# Tuning an antibody against a Bacillales transposase

The target was a transposase from Bacillales, possibly just one domain of it, and the binder was an antibody Fv. Residues are numbered sequentially along each chain, without an antibody numbering scheme.

Target: MSRQVFDEDFKRSTVQMMIEQNKPVAQAARELDINPNTLHNWKKKFSSEFIRESLPQMTEDQQLRAFQKRIRDLEEENAILKRLCTSSRKTIGKILIYS

Starting design: VH: EVQLQQSGPELVKPGASVKMSCKASGYTFTSSAMHWVKQKPGQGLEWIGYIIPHSGTTKYNEKFKGKATLTSDKSSSTAYMELSSLTSEDSAVYYCARNFKLDYWGQGTLVTVSA VL: DIVMTQSPATLSVTPGDRVSLSCRASQSVSSNLHWYRQKSHESPRLLIKYATKLESGIPSRFSGSGSGSDFTLSINSVEPEDVGVYYCQNIRLFLVTFGSGTKLEIK

Structure prediction before any mutation:
């Protein structure tokens, strides 16, 4: 029995669309019939890559907004990981940072 | 190597239906979306819709709702498109193409609608 | 709906010329913009993905640039094999739109 595998460019295109068009994970998950948790993981993996690759073609104002958004996403992610760690799930929190 | 092998040309009469196939090989069929694209002779490319074989979920260009029906069969790695109520405006080459970036294309299926 | 306008409609060039093909969106789009070349009687072939990334196996004379609503495909030294119709394509809200096409001809 093989596990479901998605093509890396399919994942990347999906995340890029979600970020640049401000599409909520829940909406994308319904439209693609893909687990919301799976899409969240794809977003985490590819968000930094998308920002890095877009920087040279952005105005300074666009760059500032992209960094501010990334900072907010990381702060939210950090808050989630802190809650997991304080509920005796400290090891799980470290794994999530690297996934 | 990724290959998308489409079914052969179809000569059909107005009002009929036609169902064509796109058999995928060289990759995991359920790993992405399969798109369908229309090209009338001497004209540009027109997106019809996609299917996600993993779930069977489809998305259609509004222009083609009611005209095109997309299905797939995981066990044979084959995507299908059926065109209904054919008119001369449906005479075209129809392509399947993989993924959102359309990185691989089938060779096309020519449909000719003639009285 | 997004309209993708390509210009010029037809471009006649001499081998060795540097050329630029324009793709303009009616609204700002993501960098999910891709470029294809279709030779006569062939399927389209992906050249540039994500606006700027060269697809594997495509000659380095091809490049892409732009963001937002204005995108450019450049060929820094046209070769006779580059004859064909060039299309841009984008995805917005999981809807796919193709540009009108630019026909590249050799004089």
């Amino acid at each position: 029995m093989s596990r479901q595998v998605f093509d890396e460019d399919f994942k990347r295109s999906t995340v890029q669309m979600m970020i640049e068009q401000n599409k909520p994970v829940a909406q994308a998950a319904r439209e693609l019939d893909i687990n919301p948790n799976t899409l969240h993981n794809w977003k985490k993996k590819f968000s930094s890559e998308f920002i890095r690759e877009s920087l040279p073609q952005m105005t300074e104002d666009q760059q500032l907004r992209a960094f501010q958004k990334r900072i907010r996403d990381l702060e939210e992610e950090n808050a989630i990981l802190k809650r997991l760690c304080t509920s005796s799930r400290k090891t799980i929190g470290k794994i999530l940072i690297y996934s | 190597e990724v290959q998308l092998q489409q079914s052969g040309p179809e000569l059909v009469k107005p009002g009929a239906s036609v169902k064509m196939s796109c058999k995928a090989s060289g990759y995991t069929f359920t790993s992405s979306a399969m798109h369908w694209v229309k090209q009338k002779p001497g004209q540009g490319l027109e997106w019809i819709g996609y299917i996600i074989p993993h779930s069977g979920t489809t998305k259609y260009n509004e222009k083609f709702k009611g005209k095109a029906t997309l299905t797939s069969d995981k066990s044979s790695s084959t995507a299908y498109m059926e065109l209904s109520s054919l008119t001369s405006e449906d005479s075209a080459v129809y392509y399947c193409a993989r993924n959102f970036k359309l990185d691989y294309w089938g060779q096309g299926t020519l449909v000719t609608v003639s009285a | 709906d997004i309209v993708m306008t390509q210009s010029p409609a037809t471009l006649s060039v001499t081998p060795g010329d540097r050329v630029s093909l324009s793709c303009r969106a009616s609204q700002s789009v993501s960098s999910n913009l891709h470029w294809y070349r279709q030779k006569s009687h062939e399927s389209p072939r992906l050249l540039i993905k994500y606006a700027t990334k060269l697809e594997s196996g495509i000659p380095s004379r091809f490049s892409g640039s732009g963001s937002g609503s204005d995108f450019t495909l450049s060929i820094n030294s046209v070769e006779p094999e580059d004859v064909g119709v060039y299309y841009c394509q984008n995805i917005r809200l999981f809807l796919v739109t193709f540009g009108s096409g630019t026909k590249l001809e050799i004089k």

The starting design sat on a mostly helical face of the target. Its heavy chain covered target Phe6, Phe10 and Leu32, with CDR-H3 reaching Asp9, Ser13 and Met17. The light chain hydrogen-bonded along the helix from target Asp9 to Gln21. All structures and outcomes here were computed, and none was measured by experiment.

## 1. Heavy N99W/light N32D

Heavy Asn99 hydrogen-bonded to target Asp7 and lay against Asp9 and Phe10, while light Asn32 bonded to target Ser13. The variant behaved as a severely compromised binder in the prediction, with no reliable pose. Tryptophan may have been too bulky, or aspartate unwelcome on this acidic face.

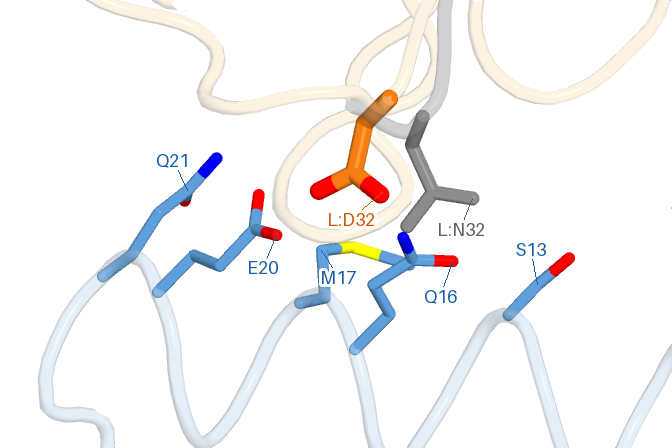
Light N32D laid onto the earlier pose near target Ser13, Gln16 and Met17, with the old side chain gray, the new one orange and target residues blue. Each close-up shows one of several predicted models, with close polar atoms joined by dashes; the discussion ignores those that don't recur across predictions.

## 2. Heavy S55T/light V29Y

Heavy Ser55 rested against target Asp33, and light Val29 had no consistent contact. The model suggested that the pair left affinity higher than before, making this the running best.

Thr55 stayed on Asp33, and Tyr29 made no lasting contact. Nearby, heavy Ile52 gained target Phe6, heavy Thr57 gained Leu32, and heavy His54 traded packing on Gln4 for Val5. Threonine's extra methyl may have settled CDR-H2, though neither mutation was tested alone.

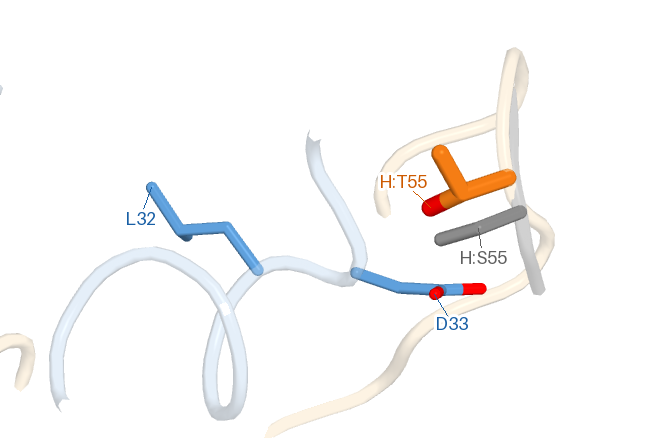
Heavy S55T beside target Leu32 and Asp33.

## 3. Heavy S31R/H54W

Heavy Ser31 touched target Phe6 and shared a backbone hydrogen bond with Asp7, while heavy His54 lay on Val5 and Phe6. With these mutations, predicted binding came out weaker than for the running best. Arg31 kept the backbone bond, but Trp54 left for target Ser2 and Gln4, perhaps too large to stay against Phe6.

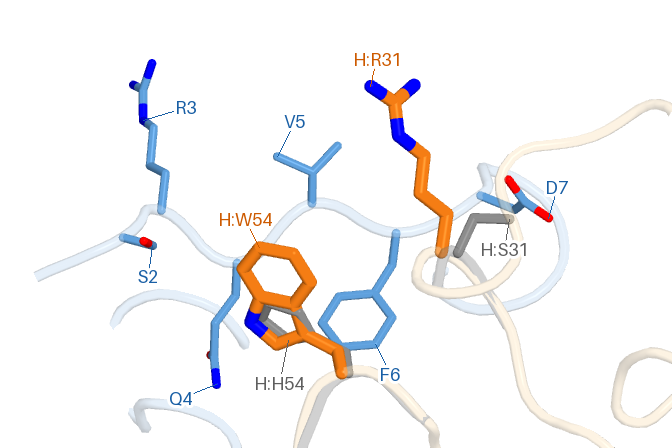
Heavy S31R/H54W with target Ser2 through Asp7.

## 4. Heavy T30F/A33P/F100E

Heavy Thr30 grazed target Val5 and Phe6, Ala33 touched Phe10, and Phe100 nestled against Phe10, Ser13 and Met17. After these mutations, the complex was expected to form far less readily, and its pose was uncertain. A charge on that largely hydrophobic patch was a plausible cause, although proline could also have distorted CDR-H1.

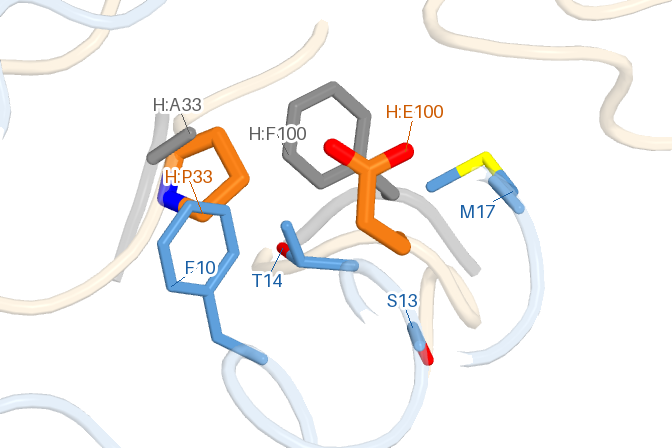
Heavy F100E/A33P near target Phe10, Ser13 and Met17.

## 5. Heavy S32G/K101F/light S30M

Heavy Ser32 brushed target Phe6, Asp7 and Phe10. Heavy Lys101 formed a salt bridge with target Asp9, and light Ser30 hydrogen-bonded to Glu20. The variant was modelled as a compromised binder.

Phe101 still touched Asp9 but could not pair with its charge, while Met30 and Gly32 only skimmed the target. Heavy Asn99 also lost its bond to Asp7. Together, these polar losses probably explained the decline.

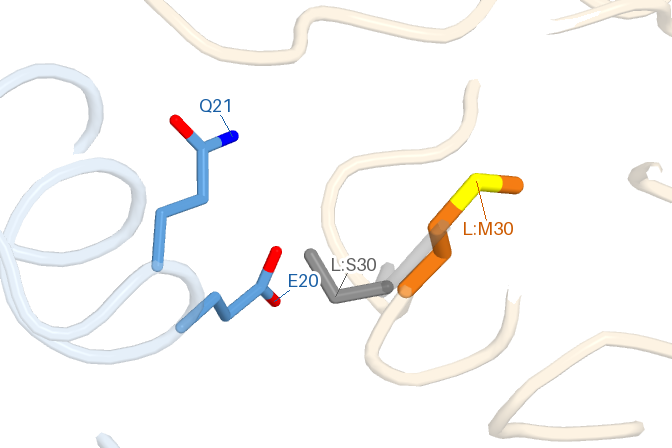
Light S30M beside target Glu20 and Gln21.

## 6. Heavy K59H/K101H

Heavy Lys59 just reached target Glu31, and Lys101 held the salt bridge to Asp9. The model put affinity lower than before. His59 lost contact, and His101 touched Asp9 without a salt bridge. Short and mostly neutral, histidine seemed a poor substitute for lysine beside these acids.

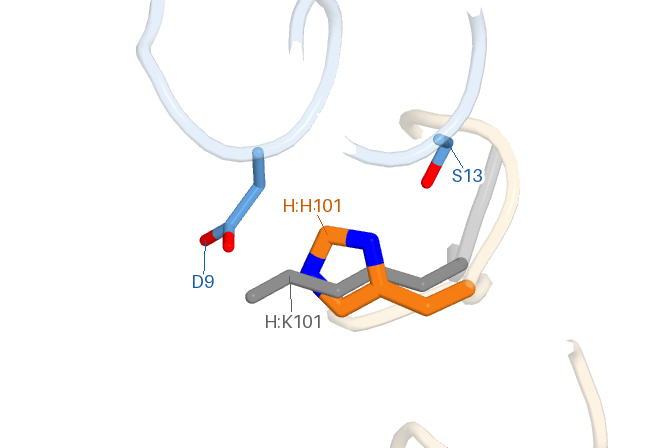
Heavy K101H near target Asp9 and Ser13.

## 7. Heavy S31N/light F94Y

Heavy Ser31 sat on target Phe6 and Asp7, while light Phe94 lay among target Thr14, Met17, Lys23, Ala28 and Leu32. Computed binding came out far weaker than for the running best, with no dependable pose. Both mutations enlarged a side chain at the interface, so either might have crowded it.

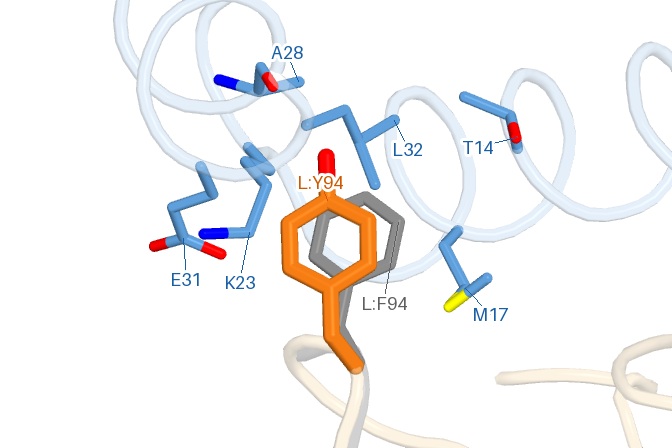
Light F94Y laid onto the earlier pose among target Thr14, Met17, Ala28 and Leu32.

## 8. Light F94Y

Here the only change was a hydroxyl on light Phe94, in its mostly nonpolar site by target Met17, Ala28 and Leu32. The complex was predicted to form less readily, and again could not be placed reliably. The hydroxyl probably lacked room or a bonding partner. The steeper fall in design 7 suggested that heavy S31N had added its own cost.

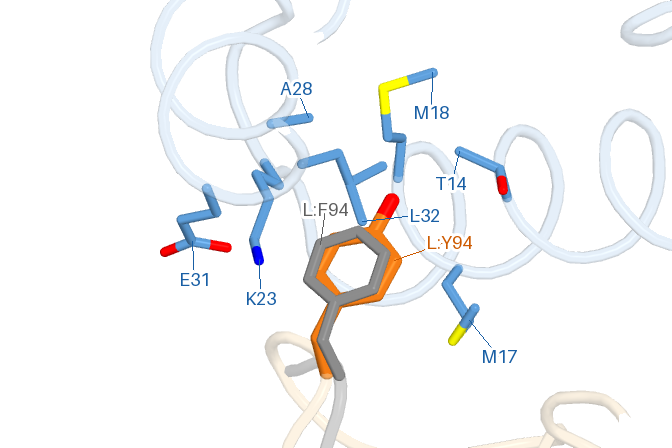
Light F94Y with target Thr14, Met17, Ala28 and Leu32.

## 9. Heavy F100Q

Heavy Phe100 covered target Phe10, Ser13 and Met17. In the model, the glutamine variant behaved as a badly compromised binder without a trustworthy pose. Since glutamine is neutral, losing the aromatic ring appeared costly even when no charge was introduced.

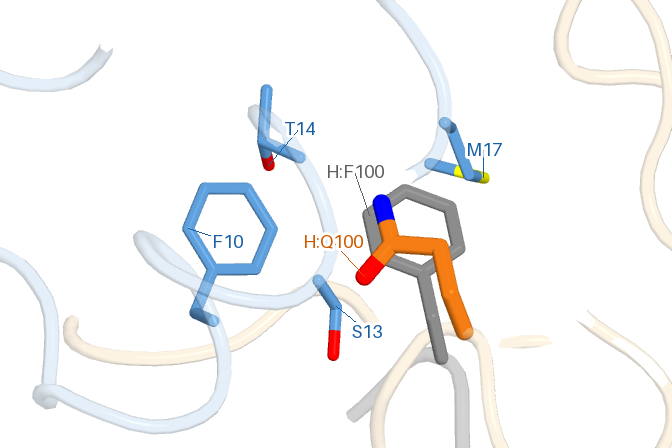
Heavy F100Q facing target Phe10, Ser13 and Met17.

## 10. Light F94L

Light Phe94 spanned target Thr14, Met17, Lys23, Ala28 and Leu32. The model suggested that leucine raised affinity, and this became the running best.

The pose shifted, with Leu94 settling on target Ser13 and Met17. Heavy Thr30 and His54 gained hydrogen bonds to target Gln4, while heavy Ile52 left Phe6, His54 left Val5 and Phe100 left Met17. A smaller, still nonpolar side chain may have let the antibody seat itself more comfortably.

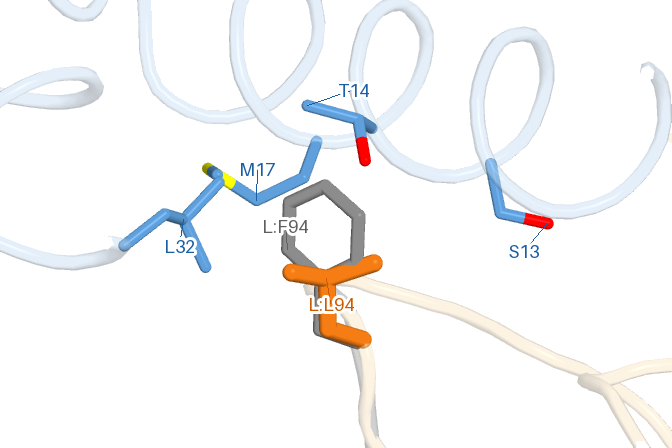
Light F94L, with the old binder laid onto the new pose, near target Ser13, Thr14, Met17 and Leu32.

## 11. Heavy F100I/light L93Y

Heavy Phe100 now lay on target Phe10 and Ser13, its backbone bonded to Asp9. Light Leu93 touched target Glu20 and Gln21, with a backbone bond to Glu20. Predicted binding came out far weaker than for the running best, and no clear pose emerged. Branched isoleucine may not have replaced a flat ring, though the bulky tyrosine could also have been responsible.

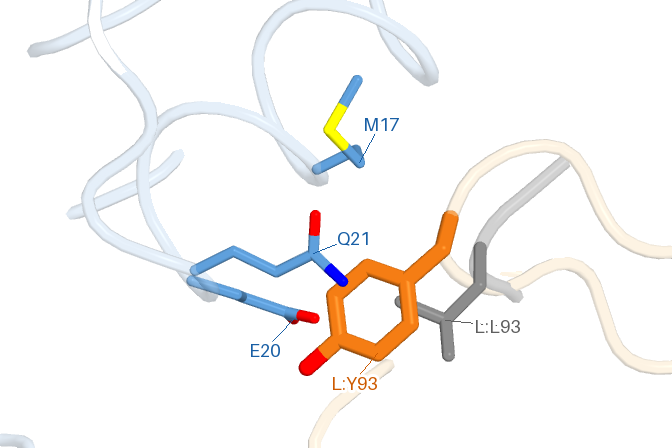
Light L93Y near target Met17, Glu20 and Gln21.

## 12. Heavy I52N/N99R

Heavy Ile52 leaned on target Phe10, and heavy Asn99 on Asp9. With both replaced, the complex was expected to form much less readily and had no convincing pose. A polar amide probably suited Phe10 poorly, and arginine may have disturbed CDR-H3.

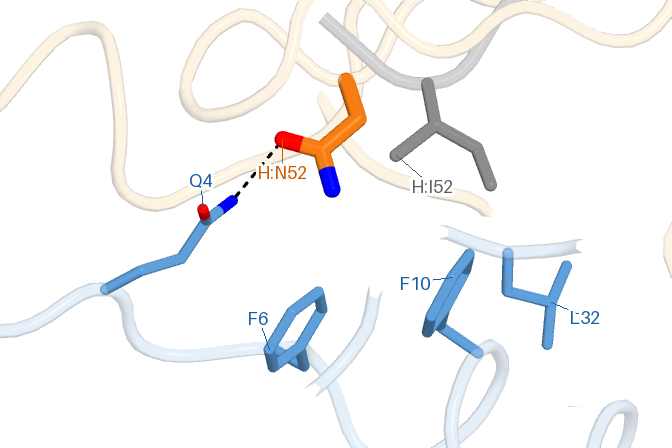
Heavy I52N near target Phe6, Phe10 and Leu32.

## 13. Heavy I52L/K101G

Heavy Ile52 touched target Phe10, while heavy Lys101 lay against Asp9 and bonded to it through the backbone. The variant was predicted to be a compromised binder.

Leu52 kept Phe10, but Gly101 scarcely reached Asp9. Heavy Asn99 and Phe100 lost their Asp9 contacts too, although light Lys49 gained a salt bridge there. Glycine may have loosened CDR-H3.

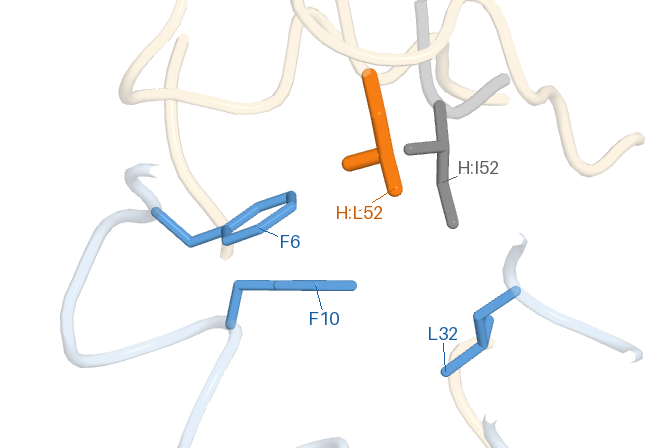
Heavy I52L with target Phe6, Phe10 and Leu32.

## 14. Heavy T57G/light Y50W

Heavy Thr57 rested on target Leu32, and light Tyr50 hydrogen-bonded to Asp9. The model placed affinity far lower than before and found no reliable pose. Glycine removed a packing side chain and tryptophan removed a hydroxyl, so either loss could have mattered.

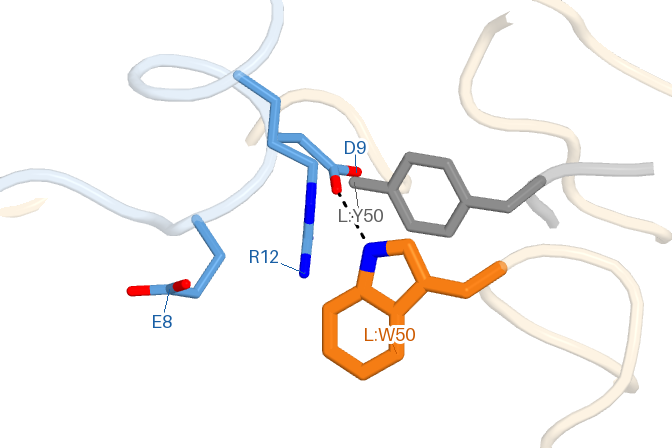
Light Y50W beside target Glu8, Asp9 and Arg12.

## 15. Light Y29G/L93I

Light Tyr29 grazed target Glu53 and Pro56, while light Leu93 contacted Glu20 and Gln21. Computed binding came out about equal to the running best, which was retained. Ile93 preserved leucine's contacts, including the backbone bond, and Gly29 brushed target Gln57. The ring at light 29 apparently contributed little in this pose.

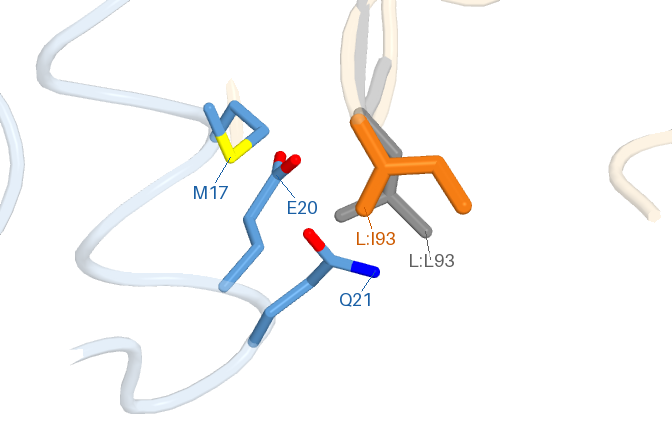
Light L93I near target Met17, Glu20 and Gln21.

## 16. Heavy N99R/light I91T/L93I

Heavy Asn99 touched target Asp9. Light Ile91 and Leu93 made backbone hydrogen bonds to target Gln16 and Glu20, respectively. The mutated complex was predicted to form less readily.

Arg99 gained a salt bridge to target Asp7, but the pose moved. Thr91 lost contact, Ile93 slid to Met17 and Gln21 without its backbone bond, and the heavy chain's bonds to Gln4 disappeared. These losses seemed to outweigh the new charge pair. Because L93I had been tolerated in design 15, the other two mutations were likelier causes.

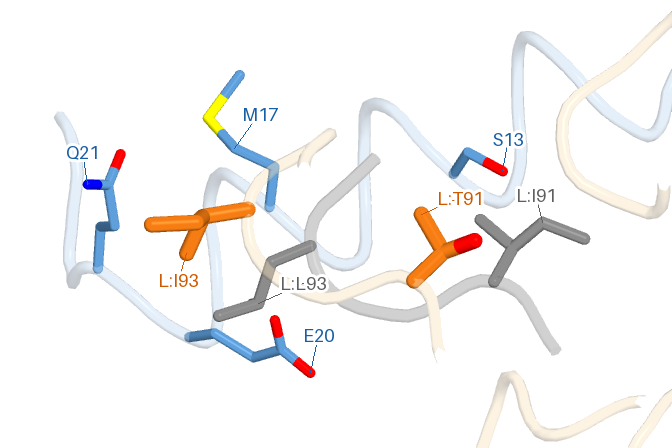
Light L93I/I91T near target Ser13, Met17, Glu20 and Gln21.

## 17. Heavy A33V

Heavy Ala33 sat against target Phe10. In the model, the valine variant behaved as a binder equivalent to the running best, and it was not carried forward. Val33 kept Phe10, and light Ser30 picked up target Phe50. There seemed to be room for a little more bulk, but no reward for it.

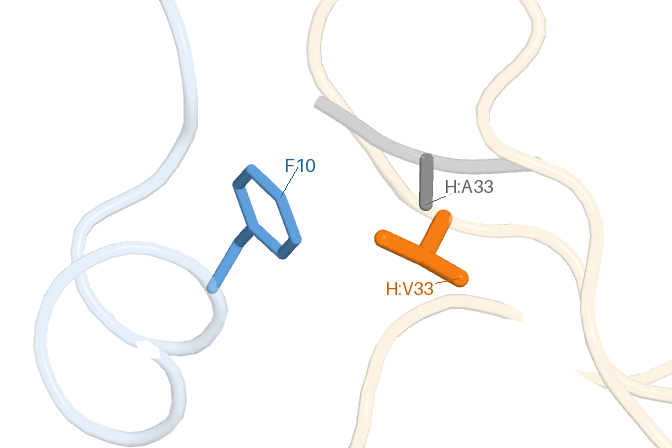
Heavy A33V against target Phe10.

## 18. Heavy H54A/T57I/light L95R

Heavy His54 hydrogen-bonded to target Gln4 and touched Phe6, heavy Thr57 lay on Leu32, and light Leu95 had no regular contact. The model suggested that these mutations left affinity higher than before, giving a new running best.

Ala54 kept Phe6, and Ile57 covered both Leu32 and Asp33. The bonds to target Gln4 vanished, while light Ser31 gained one to Glu53. Broader packing by isoleucine may have helped, but no mutation was isolated, and contacts revealed no role for Arg95, which stayed off the target.

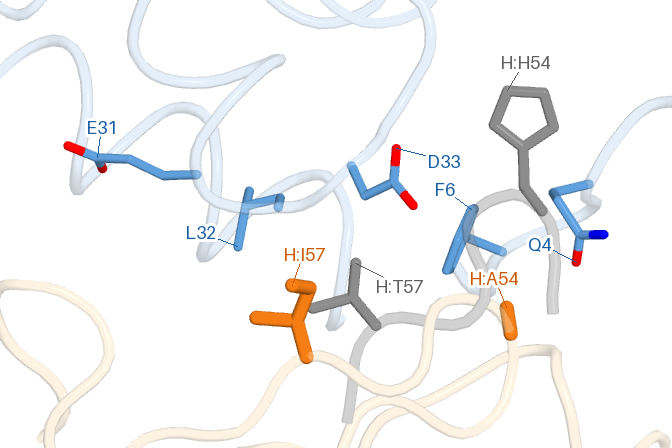
Heavy T57I/H54A with target Gln4, Phe6, Leu32 and Asp33.

## What this target wants

Design 18 was the overall best, predicted to bind far better than the start and with a confidently modelled interface. It carried heavy H54A/S55T/T57I and light V29Y/F94L/L95R.

Final design: VH: EVQLQQSGPELVKPGASVKMSCKASGYTFTSSAMHWVKQKPGQGLEWIGYIIPATGITKYNEKFKGKATLTSDKSSSTAYMELSSLTSEDSAVYYCARNFKLDYWGQGTLVTVSA VL: DIVMTQSPATLSVTPGDRVSLSCRASQSYSSNLHWYRQKSHESPRLLIKYATKLESGIPSRFSGSGSGSDFTLSINSVEPEDVGVYYCQNIRLLRVTFGSGTKLEIK

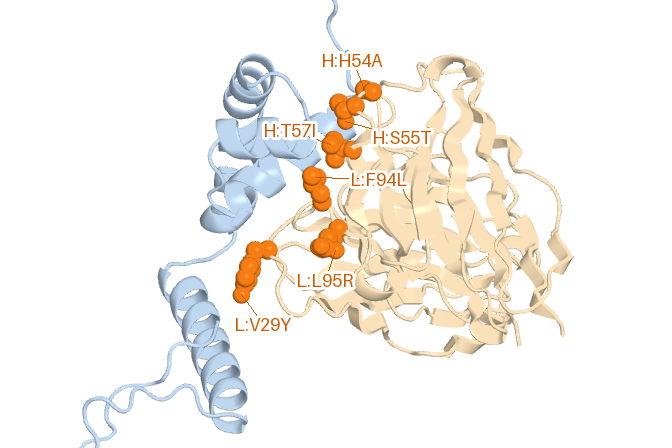
The final complex, with the target pale blue, the binder pale orange and side chains changed from the start shown as orange spheres.

The predictions favored nonpolar cover for target Phe10, led by phenylalanine at heavy 100 and supported by isoleucine at heavy 52 and a small residue at heavy 33. Beside target Met17, light 94 did best as leucine. CDR-H2 fared best with alanine at 54 against target Phe6, and threonine at 55 and isoleucine at 57 over Leu32 and Asp33, though these all arrived alongside other mutations.

Around target Asp9, the predictions favored keeping heavy Asn99, heavy Lys101 and light Tyr50. Farther along the helix, they favored light Asn32 at target Ser13 and Gln16, and intact backbone bonds from light 91 and 93 to Gln16 and Glu20.

The clearest things to avoid, each tested alone, were glutamine at heavy 100 and tyrosine at light 94. Combined mutations also argued against other replacements of heavy Phe100 or Lys101, and against tryptophan at heavy 54, heavy 99 or light 50.